# A minibinder against a DUF2958 domain-containing protein

The target is a DUF2958 domain-containing protein from Pseudomonadota.

Target sequence: MLLLTKEILKKLPPIYTNCEKENNQIKVIVKFFLPGSSASWYATEYDPVEKLFFGFANLGDDEMAELGYFSLEELKSIRHPSISSLKVERDKFWNSNTSLDDVINFRKR

The site combines an aromatic patch (target Y16, F54 and Y69) with a loop running through C19 to E22, the strand residues E45, D47, E66 and L67, and a helical edge at E63 and M64. An 85-residue minibinder meets it with helices 2 and 3.

Starting binder: NGLETFLALREILLELAYDPSVTREQFKKAKRKARRILYAADRDAVEGAGGDRELKKEIRRDFEEMAEGFRQVYLLFLALEEARQ

A model of the two together, with the target as the first chain:
């Protein structure tokens, strides 16, 4: 599965676009997840030159979930620790108008 | 000035970690706000780097190290919270 489509690339603003905004004003454009786990990555911004996202990463521990950078190459390299055929996927049903506030407060997963 | 911003925010988080009235949700909210403020400072630093791609990478790496510093204060908060049980 492609992690990025042309449509998603058009929606993703550049890195720093949202840095002055409140969480309820920030859209999570795309969600990535590792099947067979609770690990999820929620991207709000992207640098296509560096292939670098900014967003909210939850690596399976809600208490440690946090805003930060994660790269396309990191996502592509991830495998489920027990089922090596399971790779990071893009959530095809994700609503790109979902607010970051809803994601950070676990109202949307 | 990303470092000065980081040190000021870290001091605030440390004060919150030692305040027994601060709930975990309040601390997490403050930590996330601090990361967002640091992200804006990161933007300003990267903008000041002009077209120097290697300097921009170094600035973003410094952001990750400073953000790790906020995570370490959160771990301290959790340890202090547990000690009060």
């Amino acid at each position: 599965m492609l992690l990025l489509t042309k449509e998603i690339l058009k929606k993703l603003p550049p890195i720093y676009t949202n840095c002055e905004k409140e969480n309820n004003q920030i859209k999570v454009i795309v969600k990535f997840f590792l099947p067979g786990s609770s690990a999820s990555w929620y991207a709000t911004e992207y640098d296509p030159v560096e292939k670098l996202f900014f967003g909210f990463a939850n690596l399976g521990d809600d208490e440690m979930a946090e805003l930060g950078y994660f790269s396309l190459e990191e996502l592509k390299s991830i495998r489920h620790p027990s089922i090596s055929s399971l790779k990071v996927e893009r959530d095809k049903f994700w609503n790109s108008n979902t607010s970051l506030d809803d994601v950070i407060n676990f109202r949307k997963r | 000035n990303g470092l000065e911003t980081f040190l000021a925010l870290r001091e605030i988080l440390l004060e919150l970690a030692y305040d027994p009235s601060v709930t975990r949700e309040q601390f997490k909210k403050a930590k996330r706000k601090a990361r967002r403020i640091l992200y804006a400072a990161d933007r300003d630093a990267v903008e000041g780097a002009g077209g120097d791609r290697e300097l921009k990478k170094e600035i973003r790496r410094d952001f990750e190290e400073m953000a790790e510093g906020f995570r370490q204060v959160y771990l301290l908060f959790l340890a202090l919270e547990e000690a009060r049980q």

Nothing here is measured: all structures and binding effects are computational predictions. Mutations always refer to the binder.

## Contacts from both binder helices

The mutant A40->L/D42->R/Y74->I comes out far behind the starting design in the prediction. Originally, A40 rests against target C19, D42 hydrogen-bonds to target Y16 and Y69, and Y74 engages target E63 and M64. The mutant cannot be placed reliably, so its contacts are unknown and no single mutation can be blamed.

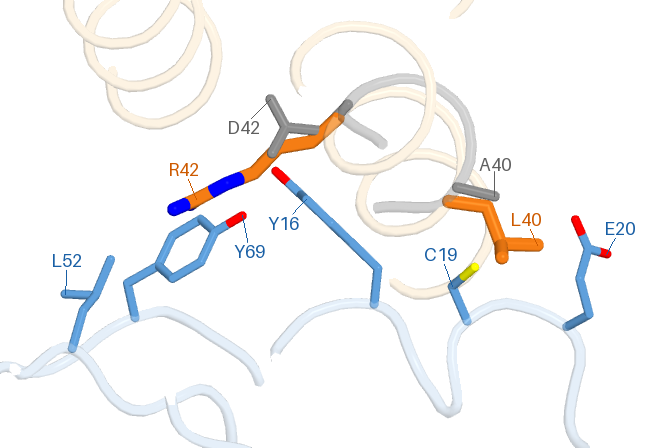
D42->R and A40->L, laid onto the earlier design's pose near target Y16, C19 and Y69, with old side chains gray, new ones orange and target residues blue. Only one of the repeated predictions is pictured each time, with dashes for its possible hydrogen bonds; the text goes by what most predictions agree on, which may be fewer bonds.

With R32->N/R36->K/R53->V, predicted affinity increases, and this mutant becomes the running best. K36 keeps the arginine's hydrogen bond to the target K21 backbone and trades a salt bridge with E22 for a bond to N23 and contact with L67. N32 only grazes the target, and V53 gives up a salt bridge with target E50. The credit cannot be divided, but the set evidently manages without those former contacts.

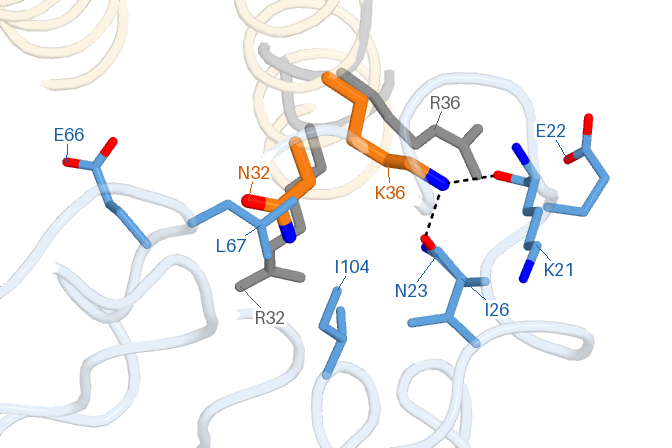
R36->K and R32->N near target K21, E22, N23, L67 and I104.

K36->A is expected to hurt badly. Alanine reaches none of the lysine's partners on the target (K21, N23 and L67), and binder A40 also loses target C19. A long side chain here probably helps seat helix 2.

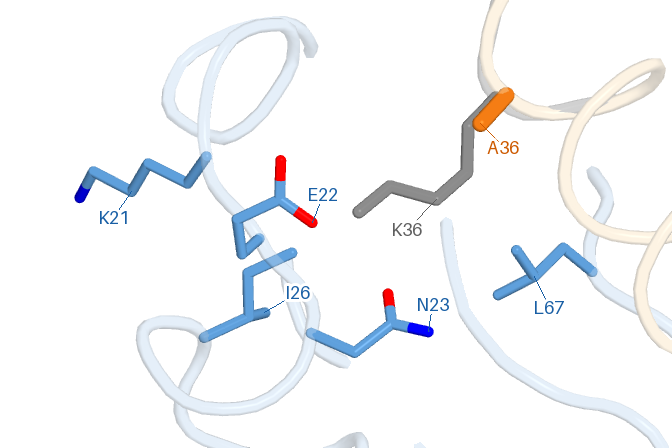
K36->A beside target K21, N23 and L67.

## The target's aromatic patch and its rim

Predicted affinity is much lower for Y39->F. The ring still lies among target I15, Y16, C19, F54 and Y69, but the hydrogen bonds to target E45 and the Y16 backbone vanish with the hydroxyl. This pocket appears to need a polar partner as well as filling.

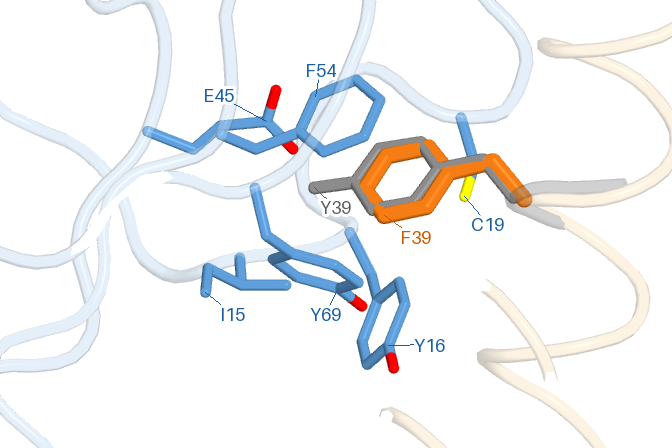
Y39->F among target I15, Y16, C19, E45, F54 and Y69.

R24->K/K36->L/K56->R comes out behind in the prediction. K24 preserves the salt bridge to target E63, and R56 adds one to target E50. L36 touches target F54 and L67 but cannot hydrogen-bond to K21 or N23, a plausible cost, though it is not isolated here.

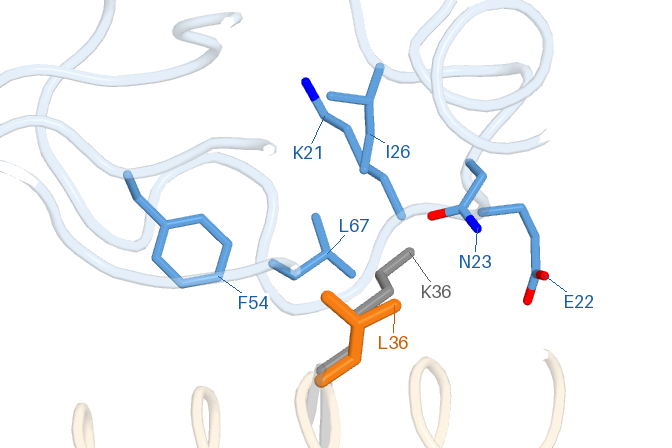
K36->L near target K21, N23, F54 and L67.

Y39->N is predicted to be harmful. Of the tyrosine's many partners on the target, asparagine retains just F54, and binder R35 loses its salt bridge to target E66. A small polar group seems too short to span the pocket.

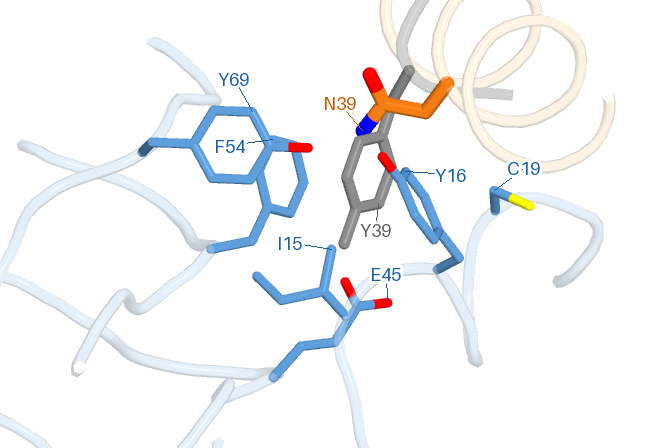
Y39->N in the pocket of target Y16, E45, F54 and Y69.

For R35->K/Y39->F/R60->Y, predicted affinity decreases sharply. K35 keeps the polar links to target E66 and the L67 backbone, while Y60 holds onto target L52 and Y69 and adds a hydrogen bond to D47. F39 again lacks the tyrosine's hydrogen bonds, which may be enough to account for the result.

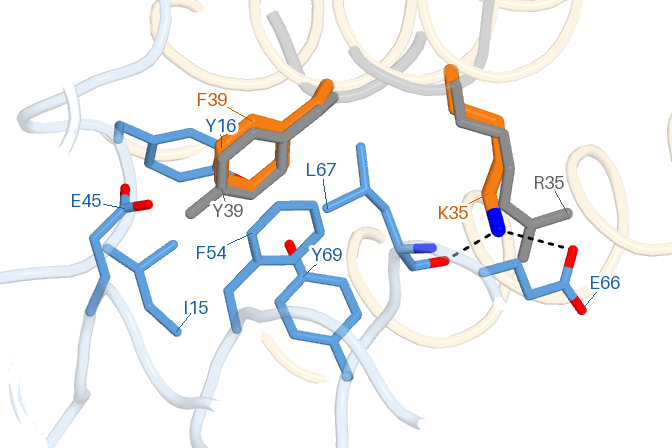
Y39->F and R35->K near target Y16, E45, F54, E66 and L67.

Y39->D also falls far behind in the prediction. Aspartate makes only glancing contact with target Y16, C19 and F54. It removes the ring and brings a negative charge near target E45, which may explain why it fares worse than asparagine.

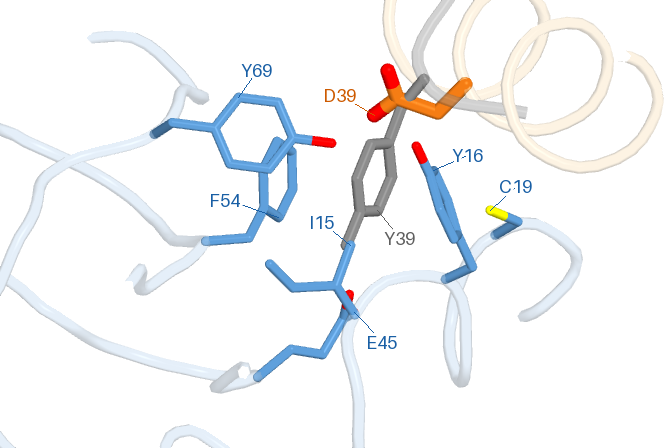
Y39->D near target Y16, C19, E45 and F54.

## The target's acidic edges and N23 region

K56->R alone is predicted to be harmless but brings no gain, and the running best keeps K56. The lysine has no persistent partner, and arginine merely brushes target D47 and E50. This points to the other mutations as the likelier cause of the R24->K/K36->L/K56->R decline.

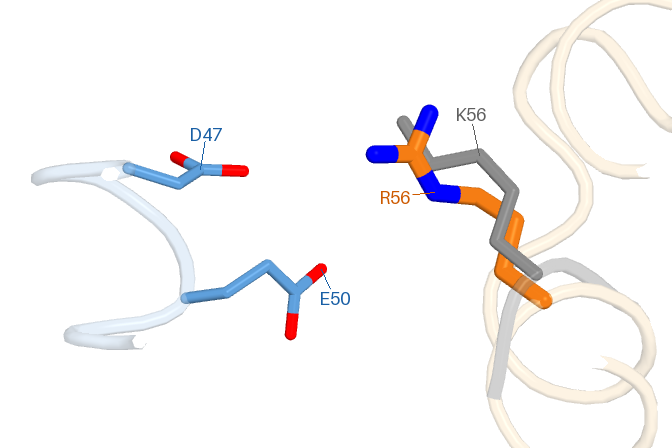
K56->R near target D47 and E50.

Predicted affinity is higher with Y74->H, which is carried forward. Both rings lie against target E63 and M64, but histidine hydrogen-bonds to the E63 side chain, where tyrosine in the running best bonds to its backbone. Binder K28 and L78 also settle against E63, suggesting that the smaller ring allows a closer fit.

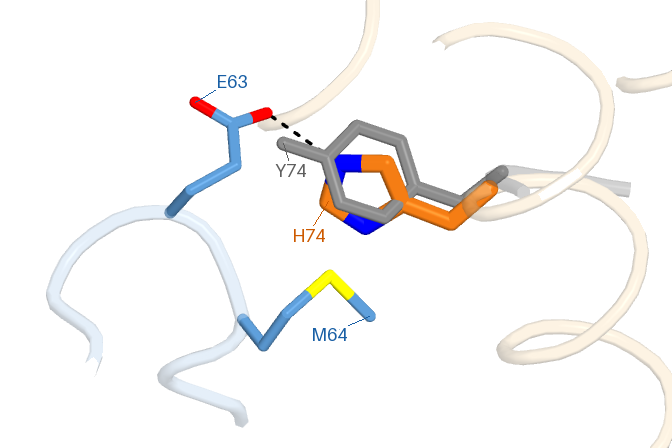
Y74->H against target E63 and M64.

The reversion K36->R leaves predicted affinity about unchanged, so lysine stays. Arginine only skims target C19, K21, N23 and L67, without the lysine's hydrogen bonds. Length and positive charge may therefore matter more on this acidic surface than any particular bond.

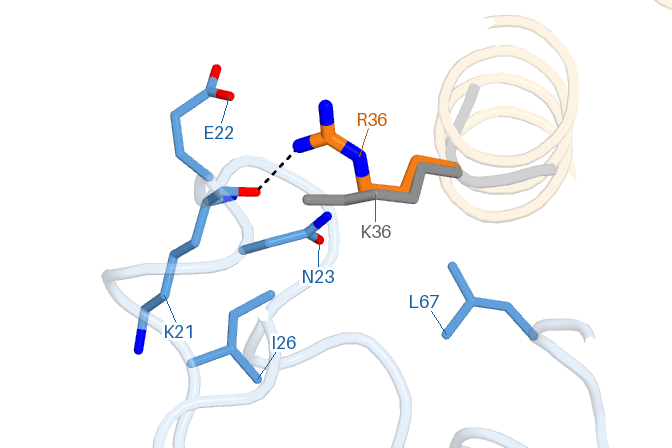
K36->R beside target K21, E22, N23 and L67.

L78->Y is expected to hurt. Leucine simply touches target E63, whereas tyrosine hydrogen-bonds to it and reaches M64, but binder H74 loses its own hold on E63. The two rings seem to compete for one partner.

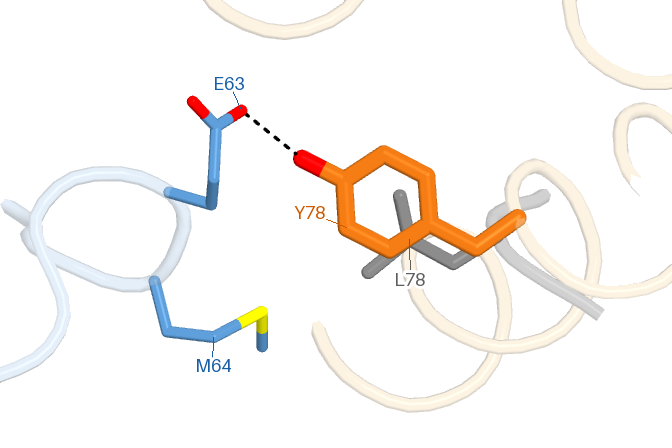
L78->Y beside target E63 and M64.

## Around target Y16 and the flanking contacts

D42->T is predicted to be neutral and is not retained. Aspartate's hydrogen bonds to target Y16 and Y69 give way to faint contact, so those bonds apparently contribute little on balance.

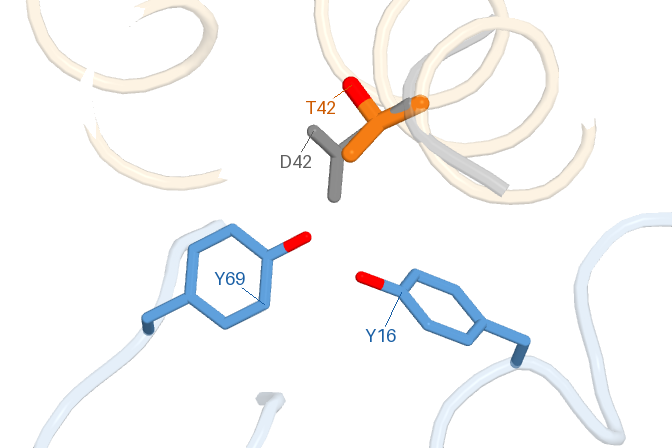
D42->T near target Y16 and Y69.

With K36->H/R71->N/L78->N, predicted affinity is lower. H36 keeps target N23 and L67 but loses the K21 backbone bond. N71 stays on target M64 and adds a hydrogen bond to E66, while N78 hardly reaches E63. Removing positive charge at 36 and 71 could be the cost, although the effects cannot be separated.

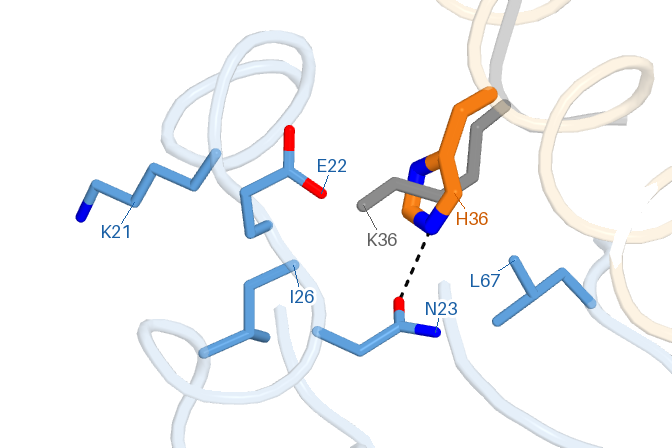
K36->H near target K21, N23 and L67.

Y39->H comes out ahead in the prediction and joins the running best. Histidine keeps ring contact with target Y16, C19, F54 and Y69 and the hydrogen bond to E45, while giving up I15 and the Y16 backbone bond. Binder R35 shifts from target E66 toward F54, and binder K56 and K57 engage target D47 and E50. A ring that also bonds to E45 seems to be the requirement, since phenylalanine, asparagine and aspartate each lack that combination. The contacts do not settle why histidine beats tyrosine.

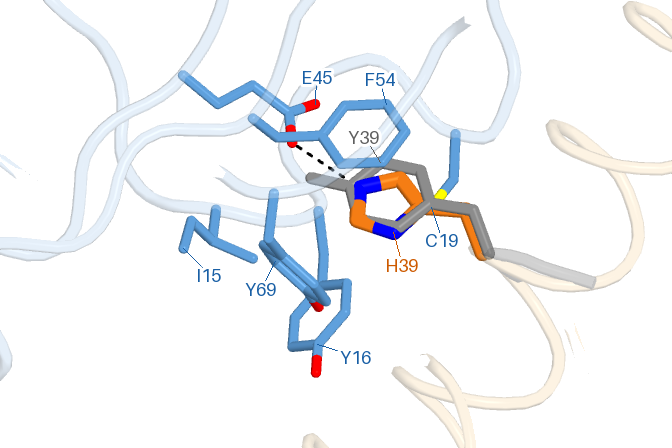
Y39->H among target Y16, C19, E45, F54 and Y69.

A40->D/V46->Y/R71->P is predicted to be very harmful. D40 keeps target C19 and bonds to the E20 backbone, Y46 stays on target Y16, and P71 exchanges target M64 for E66. Binder K36 loses target N23 and L67. Proline may distort helix 3, and D40 adds negative charge beside an acidic loop, but neither is tested alone.

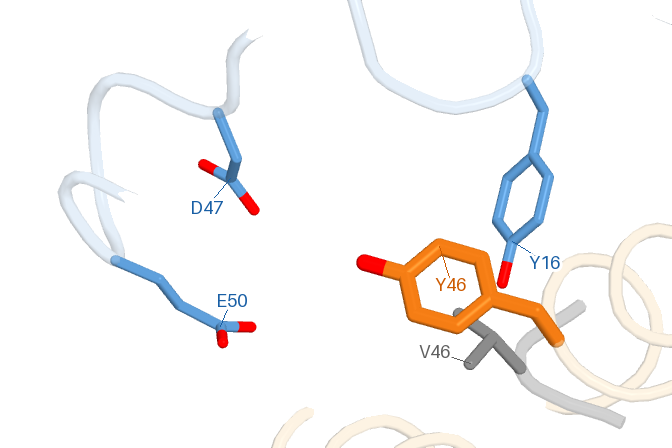
V46->Y near target Y16, D47 and E50.

## The interface as a whole

The overall best carries R32->N/R36->K/Y39->H/R53->V/Y74->H. It comes out far ahead of the start in the prediction, with a confidently modelled interface.

Final binder: NGLETFLALREILLELAYDPSVTREQFKKAKNKARKILHAADRDAVEGAGGDVELKKEIRRDFEEMAEGFRQVHLLFLALEEARQ

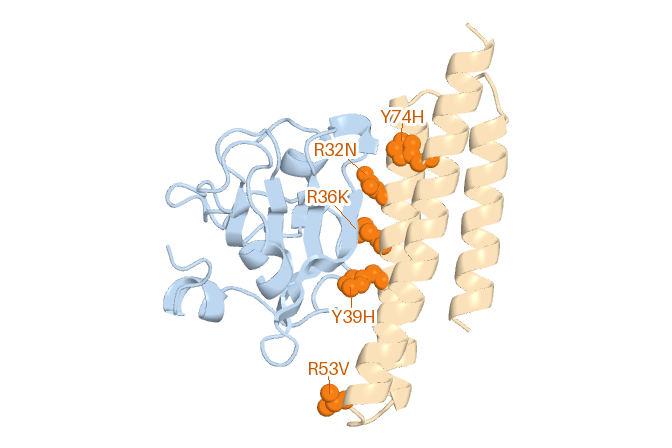
The final complex, with the target pale blue, the binder pale orange and side chains that differ from the start as orange spheres.

The predictions favor a polar ring at binder position 39, best of all histidine, that fills the target's Y16/F54/Y69 pocket and hydrogen-bonds to E45. They favor lysine or arginine at 36, facing target K21, N23 and L67, and histidine at 74 against target E63 and M64, with leucine over tyrosine at 78. Around these anchors, binder R24, K28, K31, R43, K56, K57 and R60 pair with the target's acidic residues, though their individual worth is unproven. Positions 42 and 56 tolerate the modest swaps tried.

The changes to avoid are a nonpolar ring or a small side chain at 39, especially an acidic one, truncation at 36, and a bulky neighbor that competes with H74. Proline within helix 3 is also suspect, though it appears only in combination.